Scientist: How does a small protein grip a strand edge, where backbone hydrogen-bonding groups lie among greasy side chains, histidines and charges? The target is a RimI-like ribosomal protein S18 acetylase from Pseudomonadota, and the minibinder has 94 residues.

Target: MLGTILVGHDGRRGLIHHLAVASESQRKGIGTSLVHEGLRRLRAVGIQKCHLLVYADNVCGRAFLERVGAEHRDALAIYSLLVK

Starting binder: SEVISPGESAAETIRRQLRILEREFRSPRASLIIISEDDPSRPIQLAFRRVNGRWVPDKEGFGPHKSVSKFKIEGRTFEVVVEDGVVVLREIPQ

Colleague: All structures and binding effects here are computed, not measured. Swaps are in the binder, and the residues they touch are the target's. Each step is compared with the parent, the best design so far.

Scientist: Loop V3 touches S23 and Q26, strand I35 touches L2, S33 and L34, and loop E74 bonds to M1's backbone. Is V3T, I35T, E74Y predicted to be a poorer binder?

Colleague: No, an equivalent one, so the parent stays. T3 loses its contacts, but T35 hydrogen-bonds to G3's backbone and Y74 keeps the M1 bond, perhaps compensating.

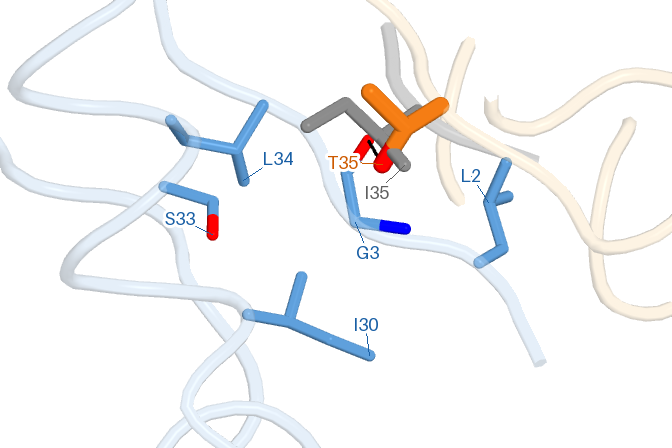
I35T near target L2, G3 and L34, with the old side chain gray, the new one orange and the target blue. Dashes in these pictures mark polar contacts in a single prediction; a bond that most other predictions lack is treated as absent in the text.

Scientist: Helix A10 touches M1, and strand L32 rests on L6. What is the prediction for A10M with L32I: better, worse or equivalent?

Colleague: Equivalent, and neither is kept. M10 also reaches L2, while I32 only grazes L6, possibly an even trade.

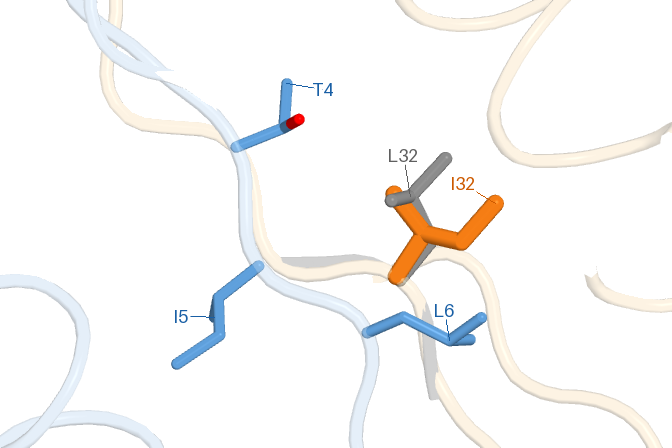
L32I beside target T4, I5 and L6.

Scientist: At the N-terminus, S1 grazes L19, and E2 pairs its backbone with L19 and V21. Is weaker binding expected from S1F with E2W?

Colleague: No, comparable binding is expected, so the parent stands. W2 keeps the pairing, and F1 settles against L19, F64 and L65, apparently to little benefit.

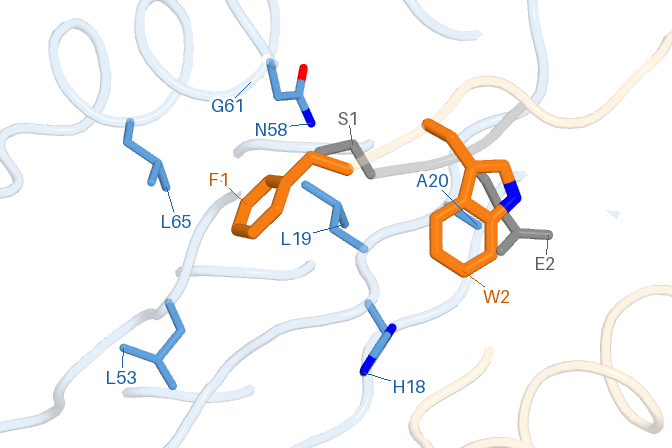
S1F and E2W near target L19, A20 and L65.

Scientist: Loop E24 hydrogen-bonds to H18, strand S31 pairs with V7, and strand R54 has no lasting contact. Do E24L, S31A and R54N weaken the modelled interaction?

Colleague: No, it is predicted to tighten greatly, making this the parent. L24 lies against H17, A31 keeps its pairing, N54 stays clear, and binder E2 now bonds to H18. Removing the charge at 24 may help, but no swap is isolated.

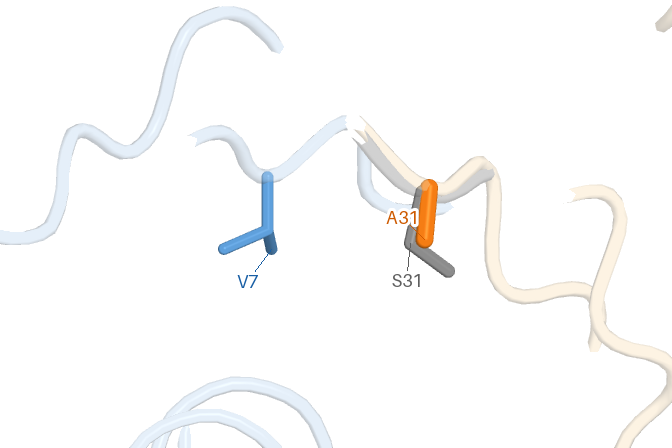
S31A opposite target V7.

Scientist: Loop R26 brushes D10 and L15, and strand I73 rests on M1. Which way does predicted affinity move with R26K and I73R?

Colleague: Sharply downward, so both are dropped. Neither new residue holds a contact. Arginine is plausibly a poor partner for methionine's nonpolar side chain.

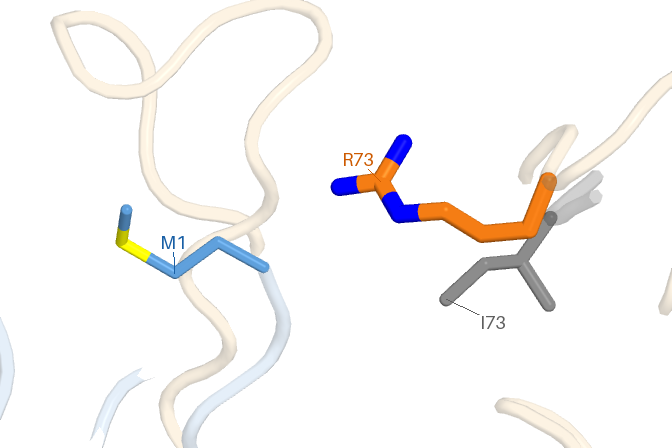
I73R near target M1.

Scientist: Strand P28 touches D10, and loop H65 touches R41. Is binding predicted to improve with P28R and H65E?

Colleague: Yes, and both carry forward. R28 gains a backbone hydrogen bond with H9, and E65 forms salt bridges with R40 and R41. Binder S27 bonds to H9, and binder R26 pairs with D10. Replacing proline, which lacks a backbone NH, may extend the strand pairing.

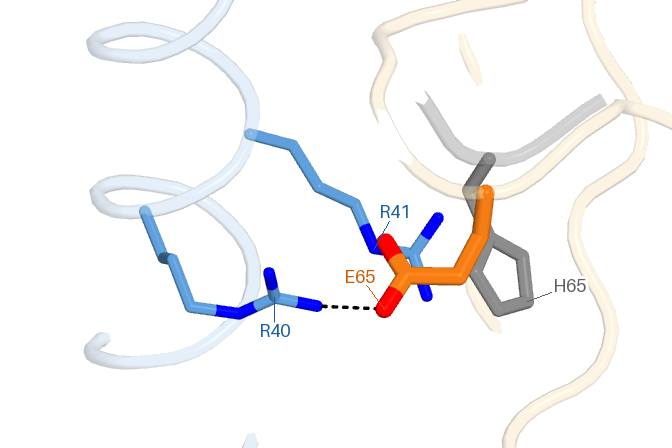
H65E beside target R40 and R41.

Scientist: Loop S27 hydrogen-bonds to H9 and H17. Strand I33 sits against I5, E37 and R41. Is S27A with I33E predicted to be a poorer binder?

Colleague: Yes, far poorer, and it is discarded. A27 loses those bonds. E33 forms a salt bridge with R41 but puts a charge beside nonpolar I5 and acidic E37. Either could be costly.

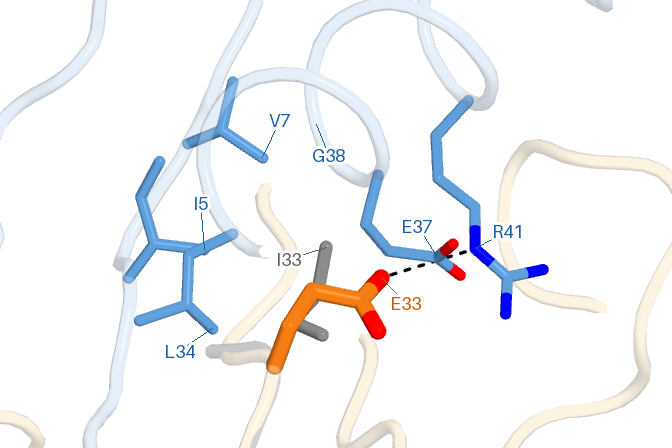
I33E among target I5, E37 and R41.

Scientist: Loop I4 touches A20, V21 and A22, and I73 touches M1. How does I4L with I73W rate in prediction?

Colleague: Worse, so the parent stays. Both keep their contacts and L4 adds M1, but binder E74 loses its bond to M1. The bulkier tryptophan may disturb that corner.

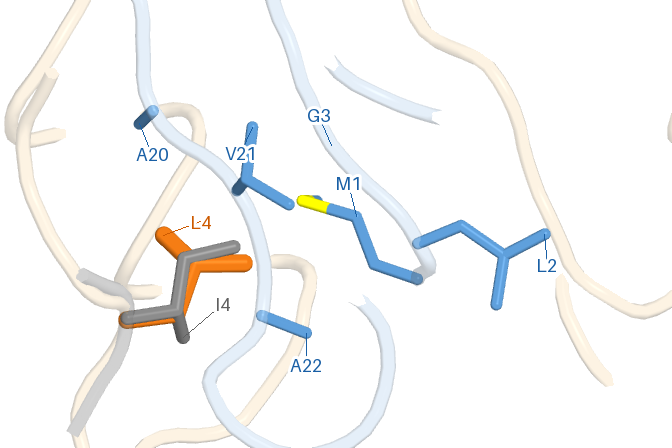
I4L near target M1, A20, V21 and A22.

Scientist: S27 bonds to H9 and H17, and strand Q45 touches R41. Is weaker binding predicted for S27K with Q45I?

Colleague: Yes, weaker binding is predicted, and neither is kept. I45 still touches R41. K27 gives up serine's hydrogen bonds and pairs with D10, while binder R26 loses that partner, so the salt bridge may merely change hands.

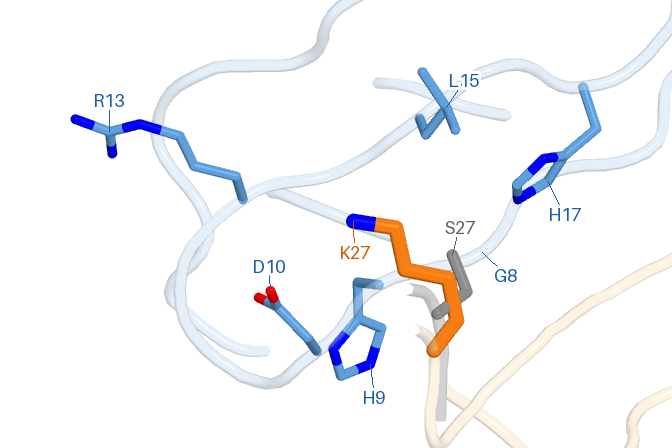
S27K near target H9, D10 and H17.

Scientist: Strand A31 pairs with V7, and loop S36 grazes M1 and L2. Do A31Y and S36N weaken the modelled interaction?

Colleague: Yes, they are predicted to weaken it, so both go. N36 changes little. Y31 reaches H9 and R41, but binder I33 loses R41, suggesting crowding.

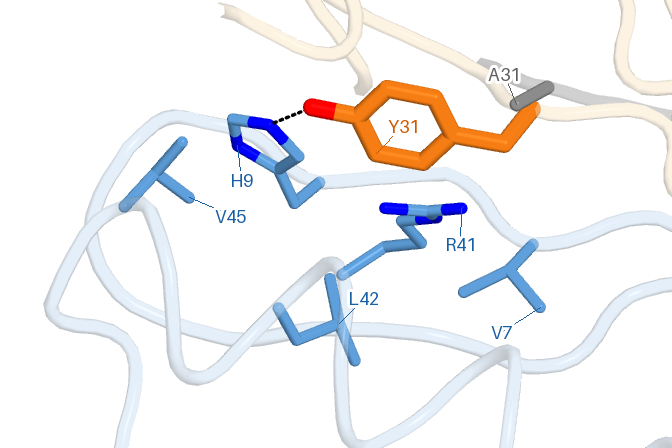
A31Y near target V7, H9 and R41.

Scientist: In the N-terminal loop, E2 hydrogen-bonds to H18, and I4 lies along A20 to A22. Where does predicted affinity go with E2A and I4A?

Colleague: It stays put, as does the parent. The H18 bond and I4's packing vanish, yet backbone bonds to L19 and V21 survive. These side chains seem dispensable.

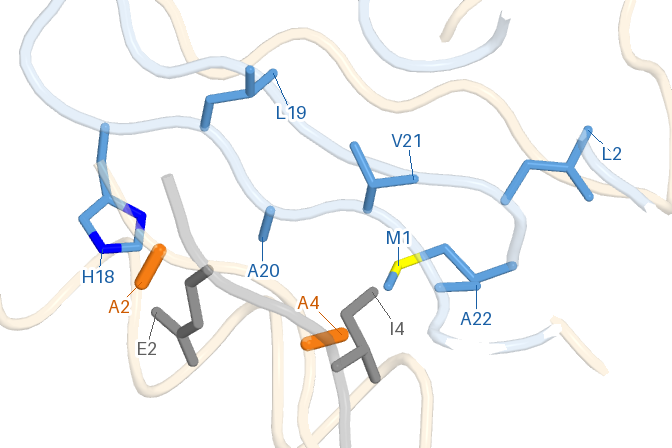
E2A and I4A along target H18 to A22.

Scientist: Loop L24 touches H17, and strand I35 touches L2 and L34. Is binding predicted to improve with L24N and I35T?

Colleague: No, it is about the same, and neither is kept. N24 hydrogen-bonds to H17, and T35 loses L34 but keeps its backbone pairing. Position 24 apparently need not be greasy.

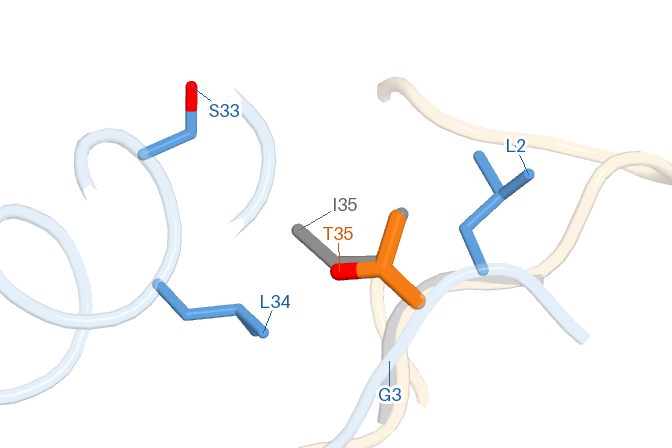
I35T near target L2, G3 and L34.

Scientist: Helix L21 grazes L6, and strand A30 grazes L6, V7 and G8. Is L21A with A30V predicted to be a poorer binder?

Colleague: Yes, much poorer, so the parent holds. A21 touches L6, and V30 still only grazes the strand. The contacts hardly explain it, though the binder's own packing might suffer.

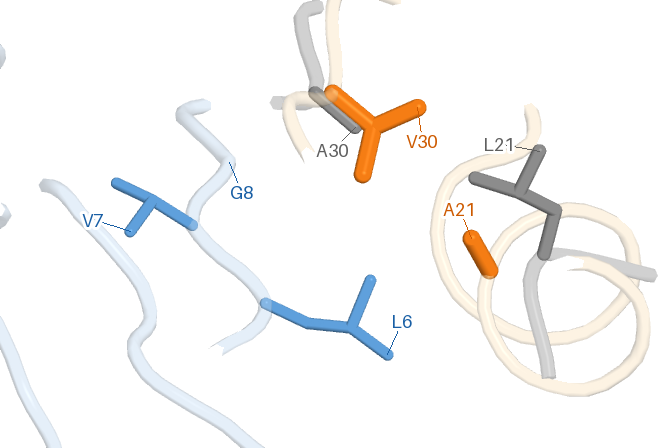
L21A and A30V near target L6, V7 and G8.

Scientist: Helix A10 and T13 touch M1, and loop E65 pairs with R40 and R41. What is the prediction for A10L, T13V and E65Q?

Colleague: Equivalent, leaving the parent unchanged. L10 and V13 lose M1, and Q65 hydrogen-bonds to R41. The salt bridges look replaceable, perhaps because glutamine also avoids repelling the target's E37.

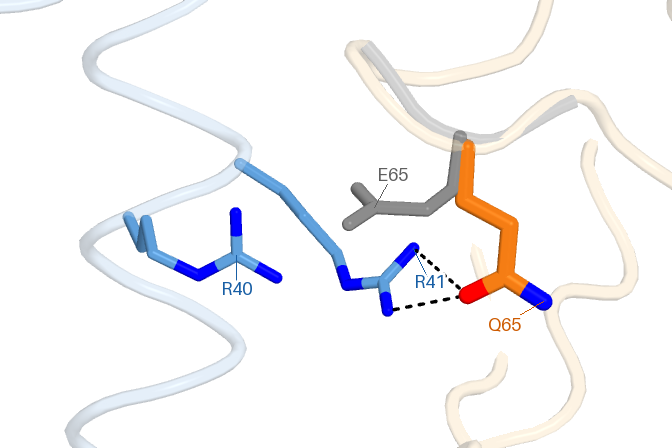
E65Q beside target R40 and R41.

Scientist: Loop P64 brushes R40 and A44, and strand T77 has no lasting contact. Is weaker binding expected from P64G with T77S?

Colleague: No, better binding is expected, and this becomes the parent. G64 only grazes V45, and S77 stays clear. Binder Q45 bonds to R41, and binder E65 no longer sits close to the target's E37. A more flexible loop may allow that.

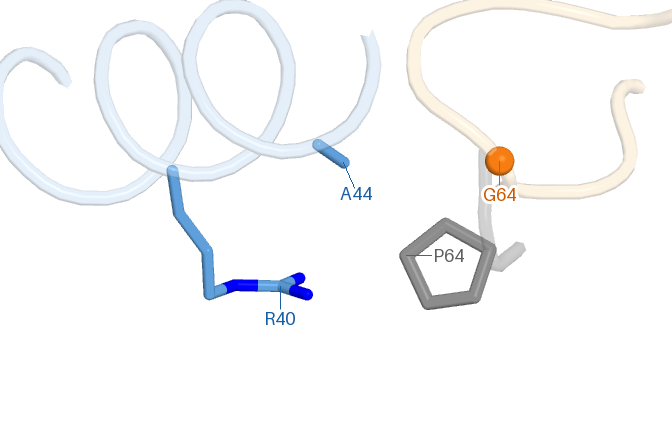
P64G near target R40 and A44.

Scientist: Helix Q17 hydrogen-bonds to T4 and H18, and strand A31 pairs with V7. Do Q17L and A31P weaken the modelled interaction?

Colleague: Yes, the predicted loss is large, and both are dropped. L17 touches the same residues but cannot hydrogen-bond to their side chains. P31 retains a backbone bond to V7, yet proline may strain the strand.

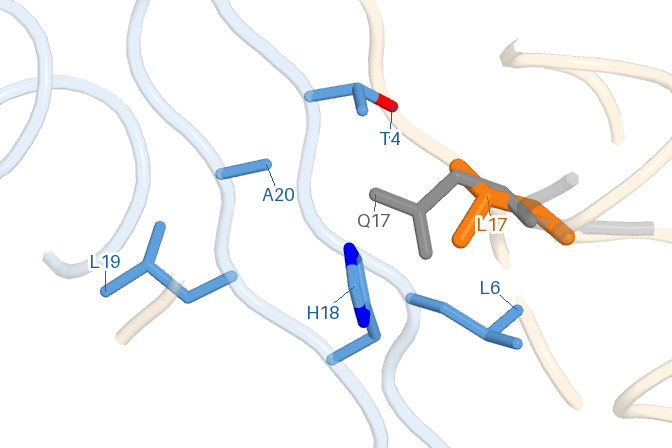
Q17L near target T4 and H18.

Scientist: In the loops, S1 grazes L19, V3 pairs with V21, and binder E37 touches L2. Which way does predicted affinity move with S1F, V3I and E37I?

Colleague: Nowhere, so the parent remains. F1 meets L19 and F64, I3 meets S23 and Q26, and I37 keeps L2. Extra grease at the periphery again seems to add little.

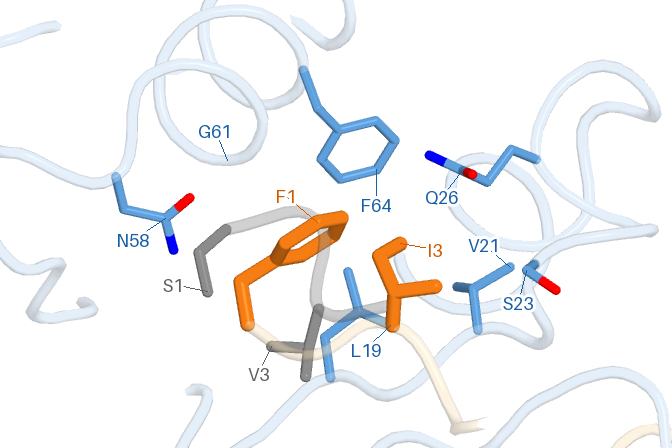
S1F and V3I near target L19, S23, Q26 and F64, with the old binder laid onto the new pose.

Scientist: A31 pairs with V7, and loop F62 nestles among V7, G8, H9, R41 and L42. Is binding predicted to improve with A31I and F62H?

Colleague: No, it is far worse, and both are rejected. I31 touches R41 while binder I33 loses it, and H62 only skims H9, R41 and V45. Crowding and the loss of phenylalanine's nonpolar packing could both contribute.

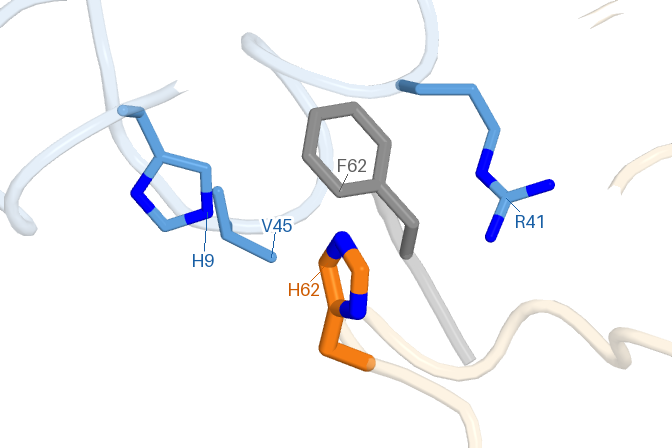
F62H near target H9, R41 and V45, with the old binder laid onto the new pose.

Scientist: Which design comes out best?

Colleague: The one carrying E24L, P28R, S31A, R54N, P64G, H65E and T77S. It is predicted to bind far better than the start, with a confidently modelled interface.

Final binder: SEVISPGESAAETIRRQLRILERLFRSRRAALIIISEDDPSRPIQLAFRRVNGNWVPDKEGFGGEKSVSKFKIEGRSFEVVVEDGVVVLREIPQ

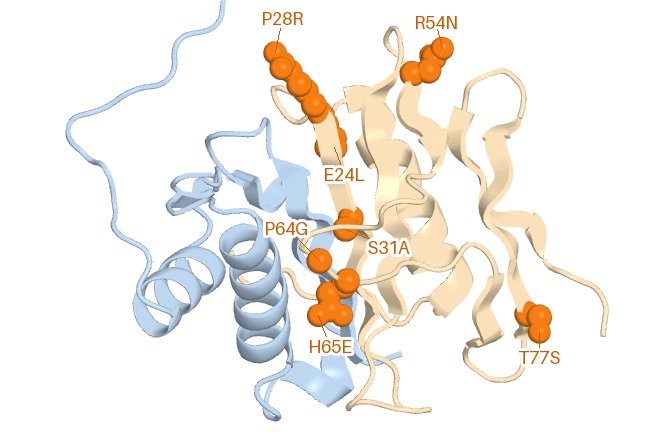
The final complex, with the target pale blue, the binder pale orange and changed side chains as orange spheres.

Scientist: So what does this target want from a binder?

Colleague: The predictions favor a binder strand, positions 28 to 35, paired with the target's L2 to H9. Since swaps come in groups, individual preferences are inferences. On the binder, the predictions favor a non-proline at 28, alanine at 31, isoleucine at 33 against target I5, and phenylalanine at 62 between the target's strand and helix. Serine at 27 and glutamine at 17 supply hydrogen bonds to the target's histidines. Position 24 suits an uncharged residue, 65 glutamate or glutamine near target R41, 64 glycine, and 73 isoleucine against target M1.

The predictions disfavor bulk or proline at 31, an acid at 33, arginine or tryptophan at 73, and changing binder L21 and A30 together. Larger N-terminal side chains bring no predicted gain, and a new salt bridge is no guarantee of one.